# Minibinder design against Rhodoblastus CopC

The target is the copper homeostasis periplasmic binding protein CopC from Rhodoblastus.

Target sequence: MQEKLRRRTLVSVLSFCAMVESASAHAHLQSANPAPDSIVATAPQEVWIAFSEAVEPSMSAIEIVGVQGPVAATGKAYVDQAAPAALIVKLAQPLPAGAYETRWRCVGKDSHAMRGSYHFEVRP

Starting binder sequence: QESEYERFRRELEEAFRRFDEGGLTLEGLMRVWNEYWDKIDANGVDEDDPRYLDLQQEVTRRLLAIVRALQ

The predicted pose of the binder on its target:
Amino acid sequence: MQEKLRRRTLVSVLSFCAMVESASAHAHLQSANPAPDSIVATAPQEVWIAFSEAVEPSMSAIEIVGVQGPVAATGKAYVDQAAPAALIVKLAQPLPAGAYETRWRCVGKDSHAMRGSYHFEVRP
Amino acid sequence: QESEYERFRRELEEAFRRFDEGGLTLEGLMRVWNEYWDKIDANGVDEDDPRYLDLQQEVTRRLLAIVRALQ
Repeated sequence: MQEKLRRRTLVSVLSFCAMVESASAHAHLQSANPAPDSIVATAPQEVWIAFSEAVEPSMSAIEIVGVQGPVAATGKAYVDQAAPAALIVKLAQPLPAGAYETRWRCVGKDSHAMRGSYHFEVRP
Repeated sequence: QESEYERFRRELEEAFRRFDEGGLTLEGLMRVWNEYWDKIDANGVDEDDPRYLDLQQEVTRRLLAIVRALQ
């Protein structure tokens, strides 16, 4: 009785611990250009975000918002096939001097949507 | 009175139904999904509400499955 109970309890504890330890991390921002909370001297013509894993570009987005509202992009955000974790949006015009907010969302391979925002400034 | 959550859920479910019936393109479904995010931001919805988190995960999983199946 005692040995069977101890063995079953140990297996249950190990199974629970294994499930907890195997919990997947969702896609999240690792780096960006312009970087979060940065001041850049050169007007950027694109914004990119490197995520912790490959993302589905058709379900992911980058929006840049300045004091005058959303900044125009030339098209939807995309990934380079060689770097599927780097989401890129090309801007219609180089960003003028000012404060900006990058709003982003992504969908990683685990089907979870993640989102966030950060600020940067263009100060030539 | 319909809550913002109930309205968002109804609109998303109707878009999926229309897509399944052939009355909405994938591009149209994606537009509804993208507008959902804008509506969240505009309406000050509590994103930490468990119903809201569950809806987001459910819809994202369904949509990703469609996107993968059609690629």

All structures and binding outcomes here are computer predictions rather than measurements.

Step 1. The binder mutations are D41→N and L64→I, and the predicted effect is strongly negative. In the parent sequence, D41 on helix 2 forms a salt bridge with target R115, while L64 on helix 3 rests against target E56, M59 and S111. Asparagine removes the charge, and isoleucine moves a branch closer to the backbone. Either could matter, but the variant has no reliable pose to inspect.

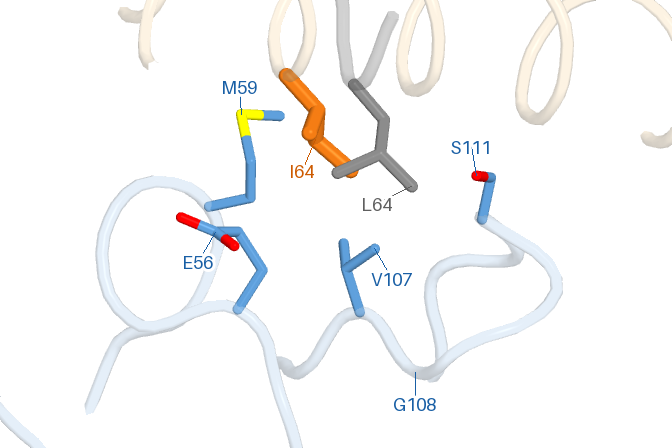
L64→I near target E56, M59, V107, G108 and S111, with the old side chain gray, the new one orange and target residues blue. Only one of the repeated predictions is pictured each time, with dashes for its possible hydrogen bonds; the description keeps to bonds found in a majority of the models.

Step 2. With N34→V, E47→D, L63→A and V67→F, the binder scores far below the parent sequence. N34 hydrogen-bonds to target R105, which a valine side chain cannot do, and the loop residue E47 pairs with target R115, which a shorter aspartate may not reach. L63 and V67 both lie against target M59, so shrinking one and enlarging the other probably disturbs that fit. The model cannot place this variant with confidence.

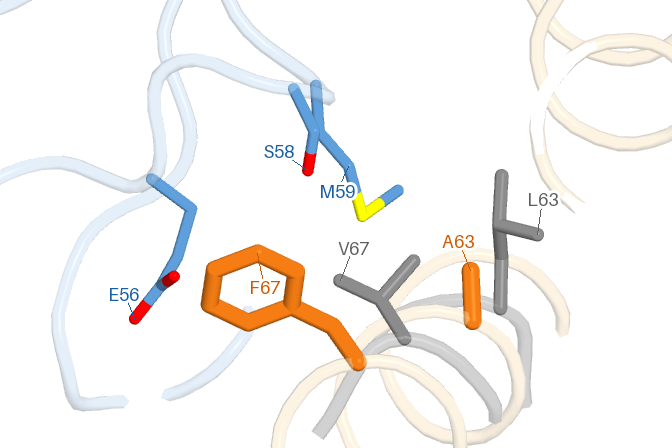
V67→F and L63→A beside target E56, S58 and M59.

Step 3. D41→I and E47→R together are expected to hurt. Both original acids form salt bridges with target R115. No dependable pose emerges, but replacing them with a hydrophobic and a positive side chain plausibly leaves that arginine unpaired and facing a like charge.

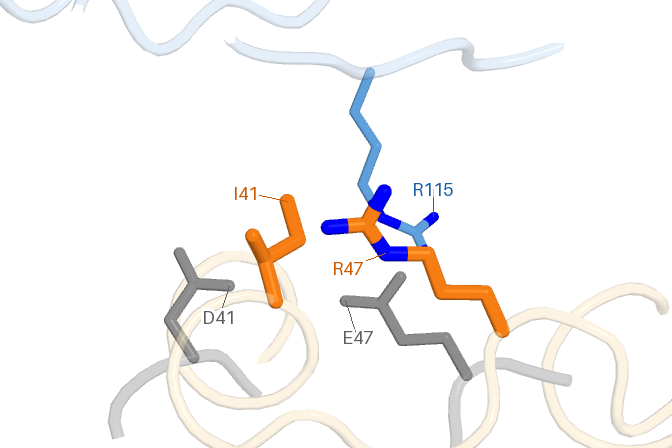
E47→R and D41→I around target R115.

Step 4. For Q57→F and V67→A, the predicted effect is large and negative. Q57 on helix 3 touches and hydrogen-bonds to target H112, and V67 covers target E56 and M59. Phenylalanine lacks the polar amide and alanine offers less surface, though the uncertain pose leaves their roles unresolved.

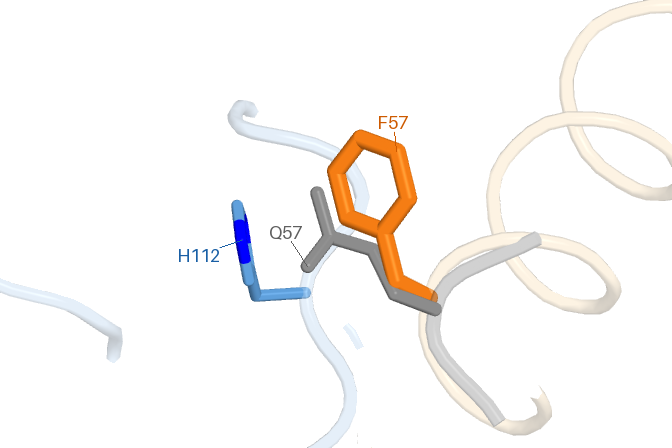
Q57→F beside target H112, with the variant laid onto the parent's pose.

Step 5. The combination of W37→Y and Q57→M scores below the parent sequence. W37 spans target R105, A113 and R115, whereas the smaller tyrosine reaches only R115. M57 lies against target S111 and H112 without the glutamine's hydrogen bond. Binder W33 also loses its packing with target M59 and V107. New contacts, including a salt bridge from binder D38 to target R115, apparently do not compensate.

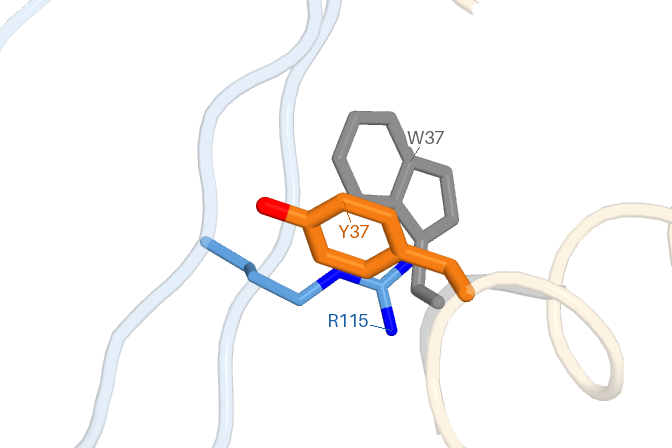
W37→Y beside target R115, with the old binder laid onto the new pose.

Step 6. E4→Q, M30→E, Q56→R and R61→D are expected to help greatly, and this variant becomes the parent sequence. M30 only packed against target S58 and M59, while E30 hydrogen-bonds to S58. D61 likewise replaces the arginine's packing on target S111 with a hydrogen bond. Binder R56 settles against target A113, which the glutamine only grazed, and position 4 on helix 1 has no steady target contact. Binder W33 and Q57 gain hydrogen bonds to the backbone of target M59 and S111, respectively. Carboxylates are good partners for serine hydroxyls, which may explain the gain, but no mutation can be credited alone.

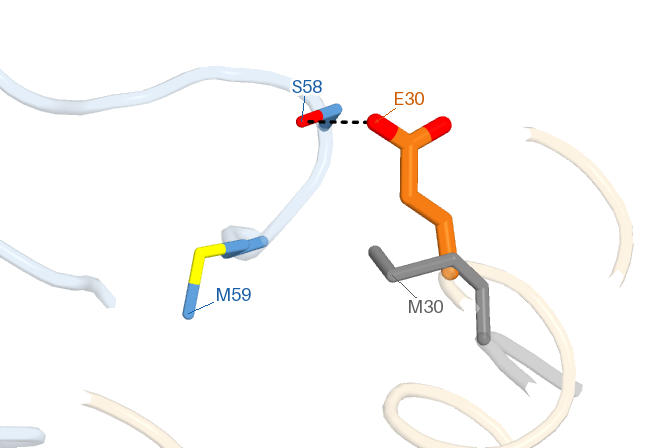
M30→E next to target S58 and M59.

Step 7. I40→V and T60→V have a strongly negative predicted effect. Position 40 only brushes target R115 with either side chain. T60 hydrogen-bonds to the backbone of target S111; valine keeps the shape and adds packing on target V107, but has no hydroxyl. Binder Q57 also loses hydrogen bonds to target S111 and H112, and binder D61 loses its bond to S111. This wider loss may matter more than the hydroxyl itself, and a new salt bridge from binder E30 to target K76 does not rescue the variant.

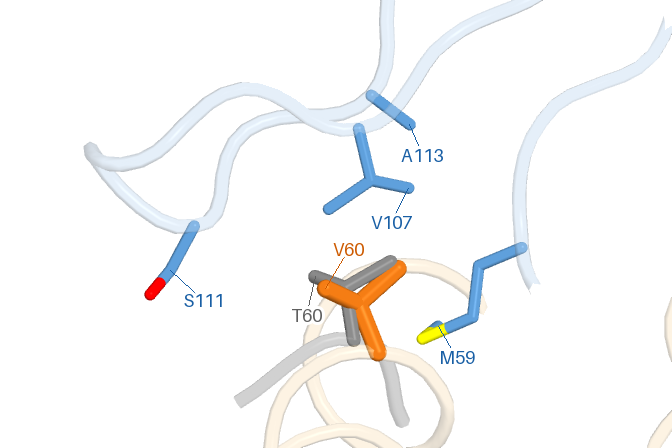
T60→V among target M59, V107, S111 and A113.

Step 8. A variant carrying E47→Y, R56→Q, Q57→D and L64→A scores far below the parent sequence. The mutations remove a charge partner of target R115 and shorten the side chains facing target A113, H112 and M59. Several parts of the interface are probably weakened at once, and no convincing pose is found.

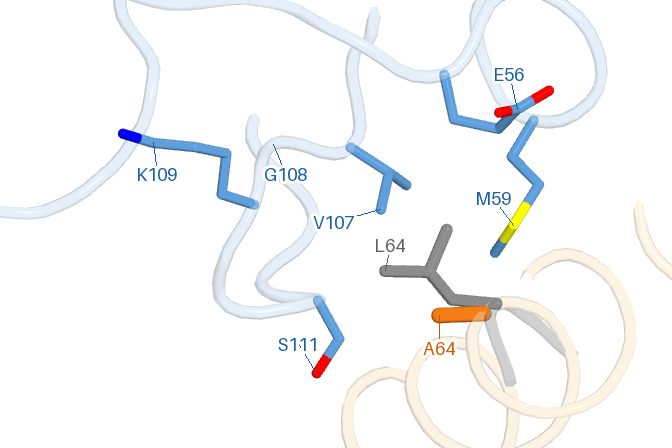
L64→A near target E56, M59, V107, G108, K109 and S111, with the variant laid onto the parent's pose.

Step 9. With N34→D and I40→V, the predicted effect is about neutral, so the parent sequence stays. N34 hydrogen-bonds to target R105 and the backbone of target S58. D34 trades these bonds for a salt bridge with R105, a natural pairing for an acid, while position 40 remains marginal to target R115. Since I40→V is tolerated here, it seems unlikely to explain step 7 alone.

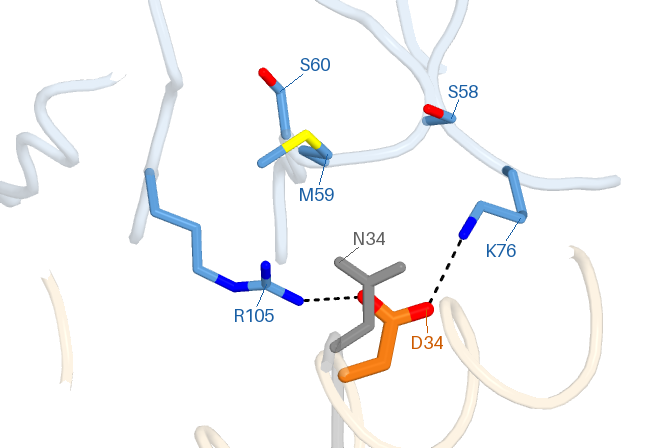
N34→D near target S58, M59, S60, K76 and R105.

Step 10. E30→A, L64→F, R68→Y and Q71→Y are expected to hurt severely. Alanine cannot keep E30's hydrogen bond to target S58, and tyrosine may not reproduce R68's bond to the backbone of target K109. Phenylalanine may crowd the space L64 fills beside target M59, while Q71 has only a faint contact with target E56 to lose. The pose is too uncertain to check these ideas.

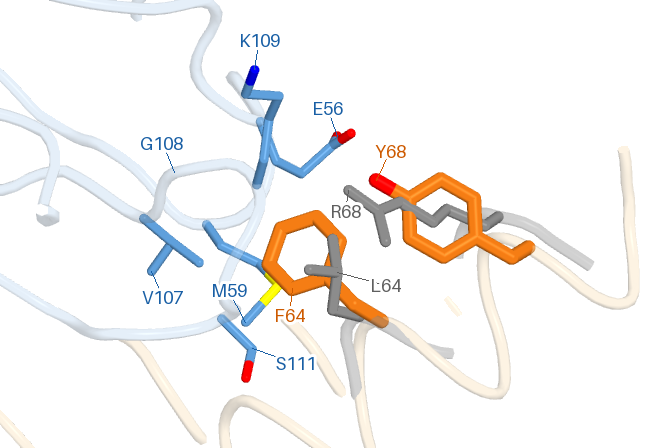
L64→F and R68→Y near target E56, M59, V107, G108, K109 and S111, with the variant laid onto the parent's pose.

Step 11. N34→D paired with V45→I scores above the parent sequence, and both mutations are carried forward. D34 again exchanges the asparagine's hydrogen bonds for a salt bridge with target R105, and this time it also keeps the packing against that arginine. Binder D38 no longer sits close to the like charge of target E63. Loop position 45 has no steady target contact before or after, so the contacts only partly explain why this pair does better than the one in step 9.

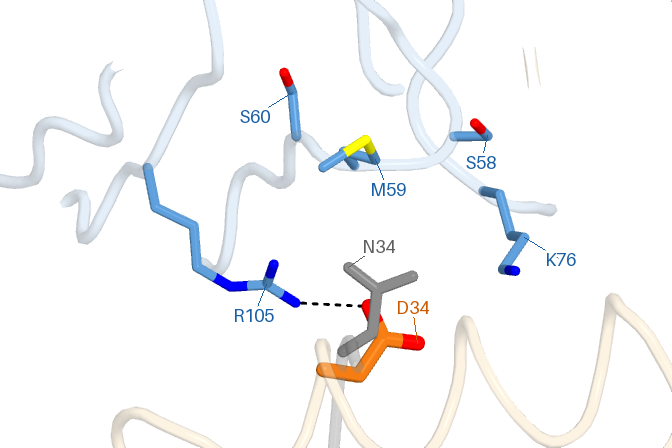
N34→D shown with target S58, M59, S60, K76 and R105.

Step 12. The predicted effect of Q57→N, T60→L, D61→K and L63→V is negative. Binder Q57, T60 and D61 all hydrogen-bond to target S111 in the parent sequence. The shorter N57 only grazes target H112, L60 packs against target V107, H112 and A113, and K61 has no steady contact. V63 still meets target M59. The added packing appears to be a poor exchange for the polar network.

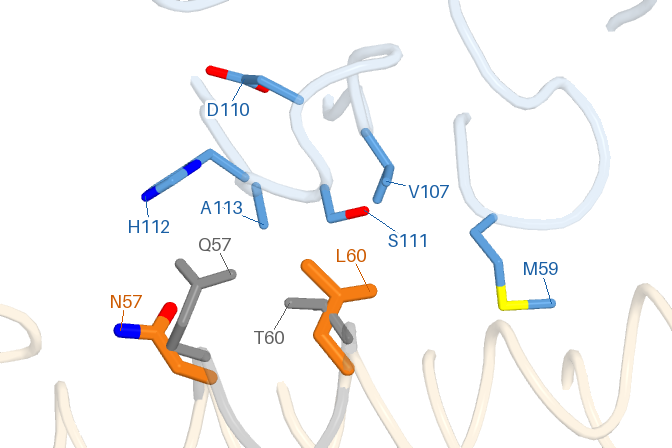
T60→L and Q57→N near target M59, V107, D110, S111, H112 and A113.

Step 13. E30→Q, T60→V, I66→R and R68→E score about level with the parent sequence, which is retained. Q30 hydrogen-bonds to the backbone of target S58, preserving a polar link to that serine. V60 makes only light contacts, binder D61 loses its bond to target S111, and E68 gives up the bond to the backbone of target K109. Position 66 stays off the interface. Unlike in step 7, binder Q57 keeps its hydrogen bonds, which may be why T60→V is tolerated here.

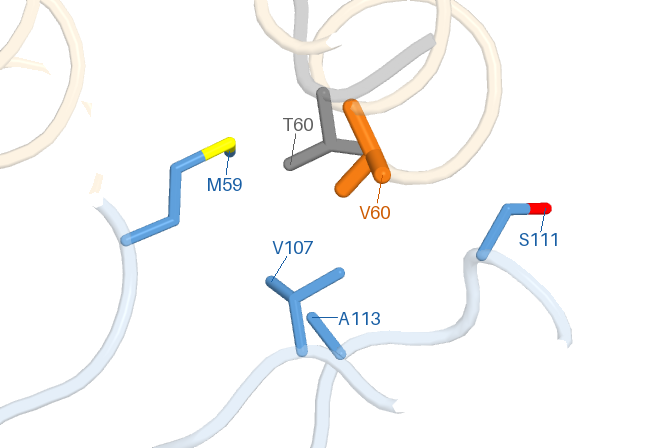
T60→V shown with target M59, V107, S111 and A113.

Step 14. For E30→Y and L64→R, the expectation is substantial harm to binding. A bulky ring replaces the acid bonded to target S58, and a long charged side chain replaces the leucine nestled against target E56, M59 and S111. Both may fit poorly, and the model settles on no clear pose.

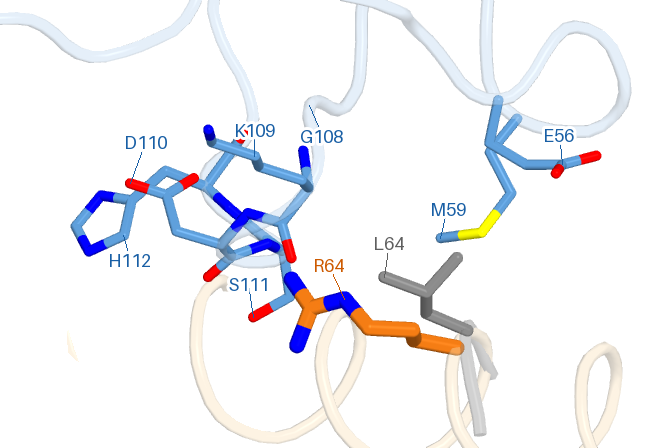
L64→R near target E56, M59 and G108 through H112, with the variant laid onto the parent's pose.

Step 15. D34→N, E47→L, R56→K and L63→Y give a large negative predicted effect. The first two remove the charges paired with target R105 and R115, while the others alter the side chains resting on target A113 and M59. Earlier parents carry N34, so that reversion is unlikely to be the whole cause. There is no trustworthy pose to narrow it down.

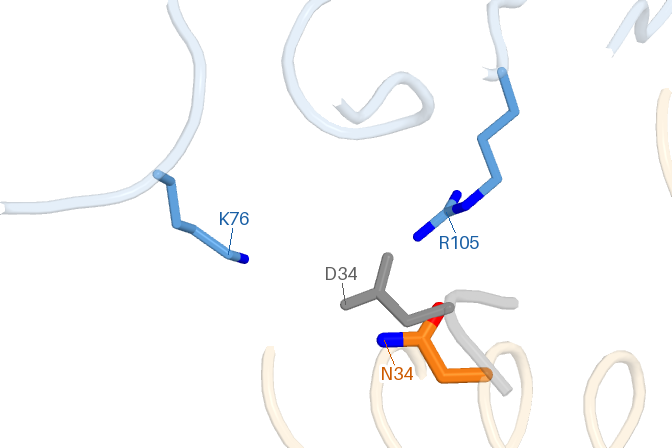
D34→N near target K76 and R105, with the variant laid onto the parent's pose.

Step 16. Combining L26→E, I40→Y, D41→E and V67→A puts the score far below that of the parent sequence. L26 and I40 have little or no target contact. Glutamate keeps D41's charge but may misalign the salt bridge to target R115, and alanine trims V67's surface against target E56. With the placement unresolved, the cause stays open.

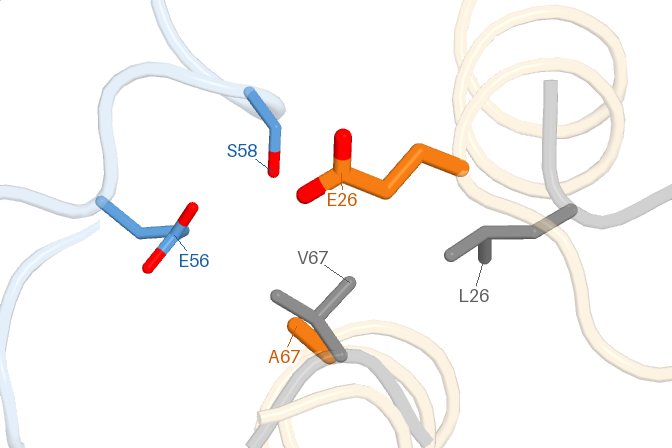
V67→A and L26→E near target E56 and S58, with the variant laid onto the parent's pose.

Step 17. E30→G, D61→V, L63→F and V67→A are expected to hurt badly. G30 and V61 only skim target S58 and S111, where the acids made hydrogen bonds. F63 still packs against target M59, but A67 has little contact with target E56. Binder Q57 and T60 each lose a hydrogen bond to target S111 too, again suggesting that the network around this serine matters.

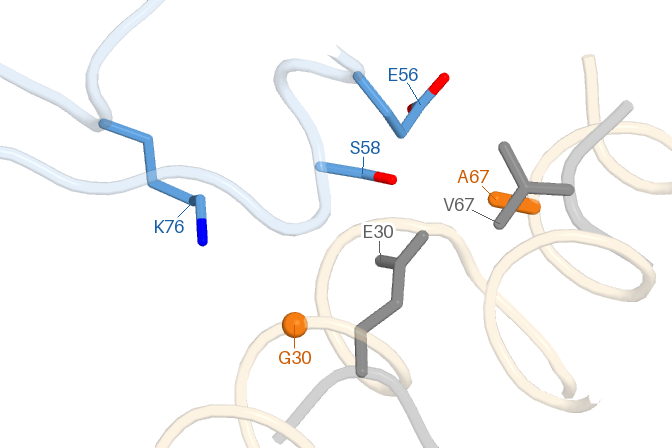
V67→A and E30→G near target E56, S58 and K76.

Step 18. With Q57→I and Q71→M, the predicted effect is sharply negative. Q57 hydrogen-bonds to target S111 and H112, and Q71 at the binder's C-terminus bonds to target E56. Neither hydrophobic replacement can supply those bonds, a likely explanation although the pose is unreliable.

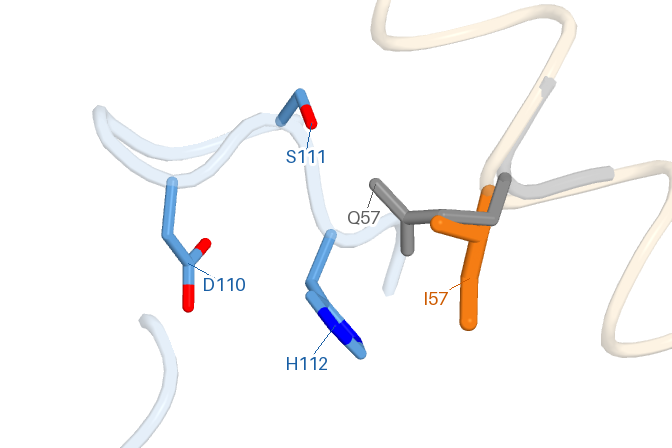
Q57→I near target D110, S111 and H112, with the variant laid onto the parent's pose.

Step 19. D34→E, W37→Y, E47→I and R56→Y score far below the parent sequence. They lengthen the acid paired with target R105, shrink the ring lying against target R105 and R115, remove a charge partner of R115 and put a ring beside target A113. The fit along this target strand probably suffers, but no firm pose is available.

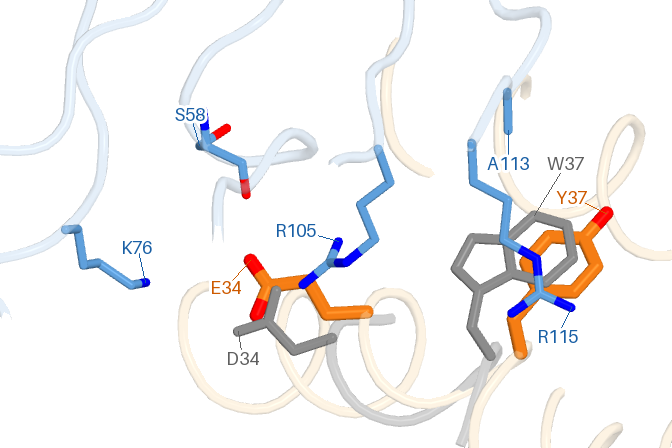
D34→E and W37→Y near target S58, K76, R105, A113 and R115, with the variant laid onto the parent's pose.

The best design is the variant from step 11, which carries E4→Q, M30→E, N34→D, V45→I, Q56→R and R61→D. It scores far above the starting binder and has a confidently predicted interface.

Final binder sequence: QESQYERFRRELEEAFRRFDEGGLTLEGLERVWDEYWDKIDANGIDEDDPRYLDLRQEVTDRLLAIVRALQ

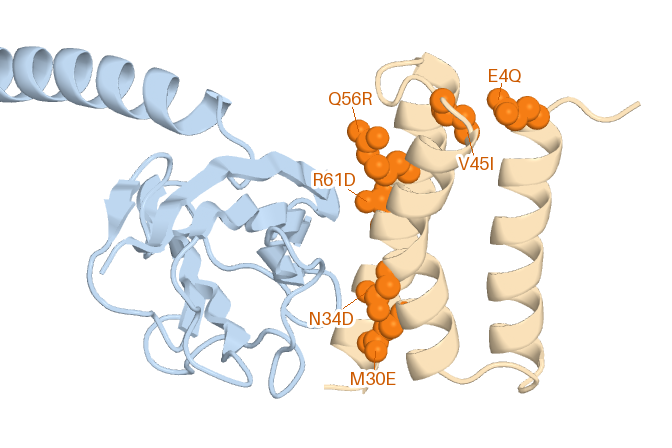
The whole final complex, with the target pale blue, the binder pale orange and side chains that differ from the start as orange spheres.

Every step changes several residues, so the preferences at individual positions are inferences. Along the target's strands, the predictions favor acids facing the arginines: binder D34 for target R105, and binder D41 and E47 for target R115, with the broad ring of binder W37 against both arginines. At the target's serines they favor hydrogen-bonding side chains, namely binder E30 or possibly glutamine for target S58, and binder Q57, T60 and D61 for target S111. Q57 also reaches target H112, and every variant replacing it scores lower, whereas T60 and R68 can be changed in at least one setting.

Around target M59 and E56, the predictions favor closely fitted hydrophobic residues: binder W33, L63, L64 and V67. Binder R56 on target A113 and binder Q71 on target E56 complete the edges. They disfavor removing the acids near target R115, trading the hydrogen bonds at target S111 and H112 for hydrophobic packing, and changing the size or shape of binder L63, L64 and V67.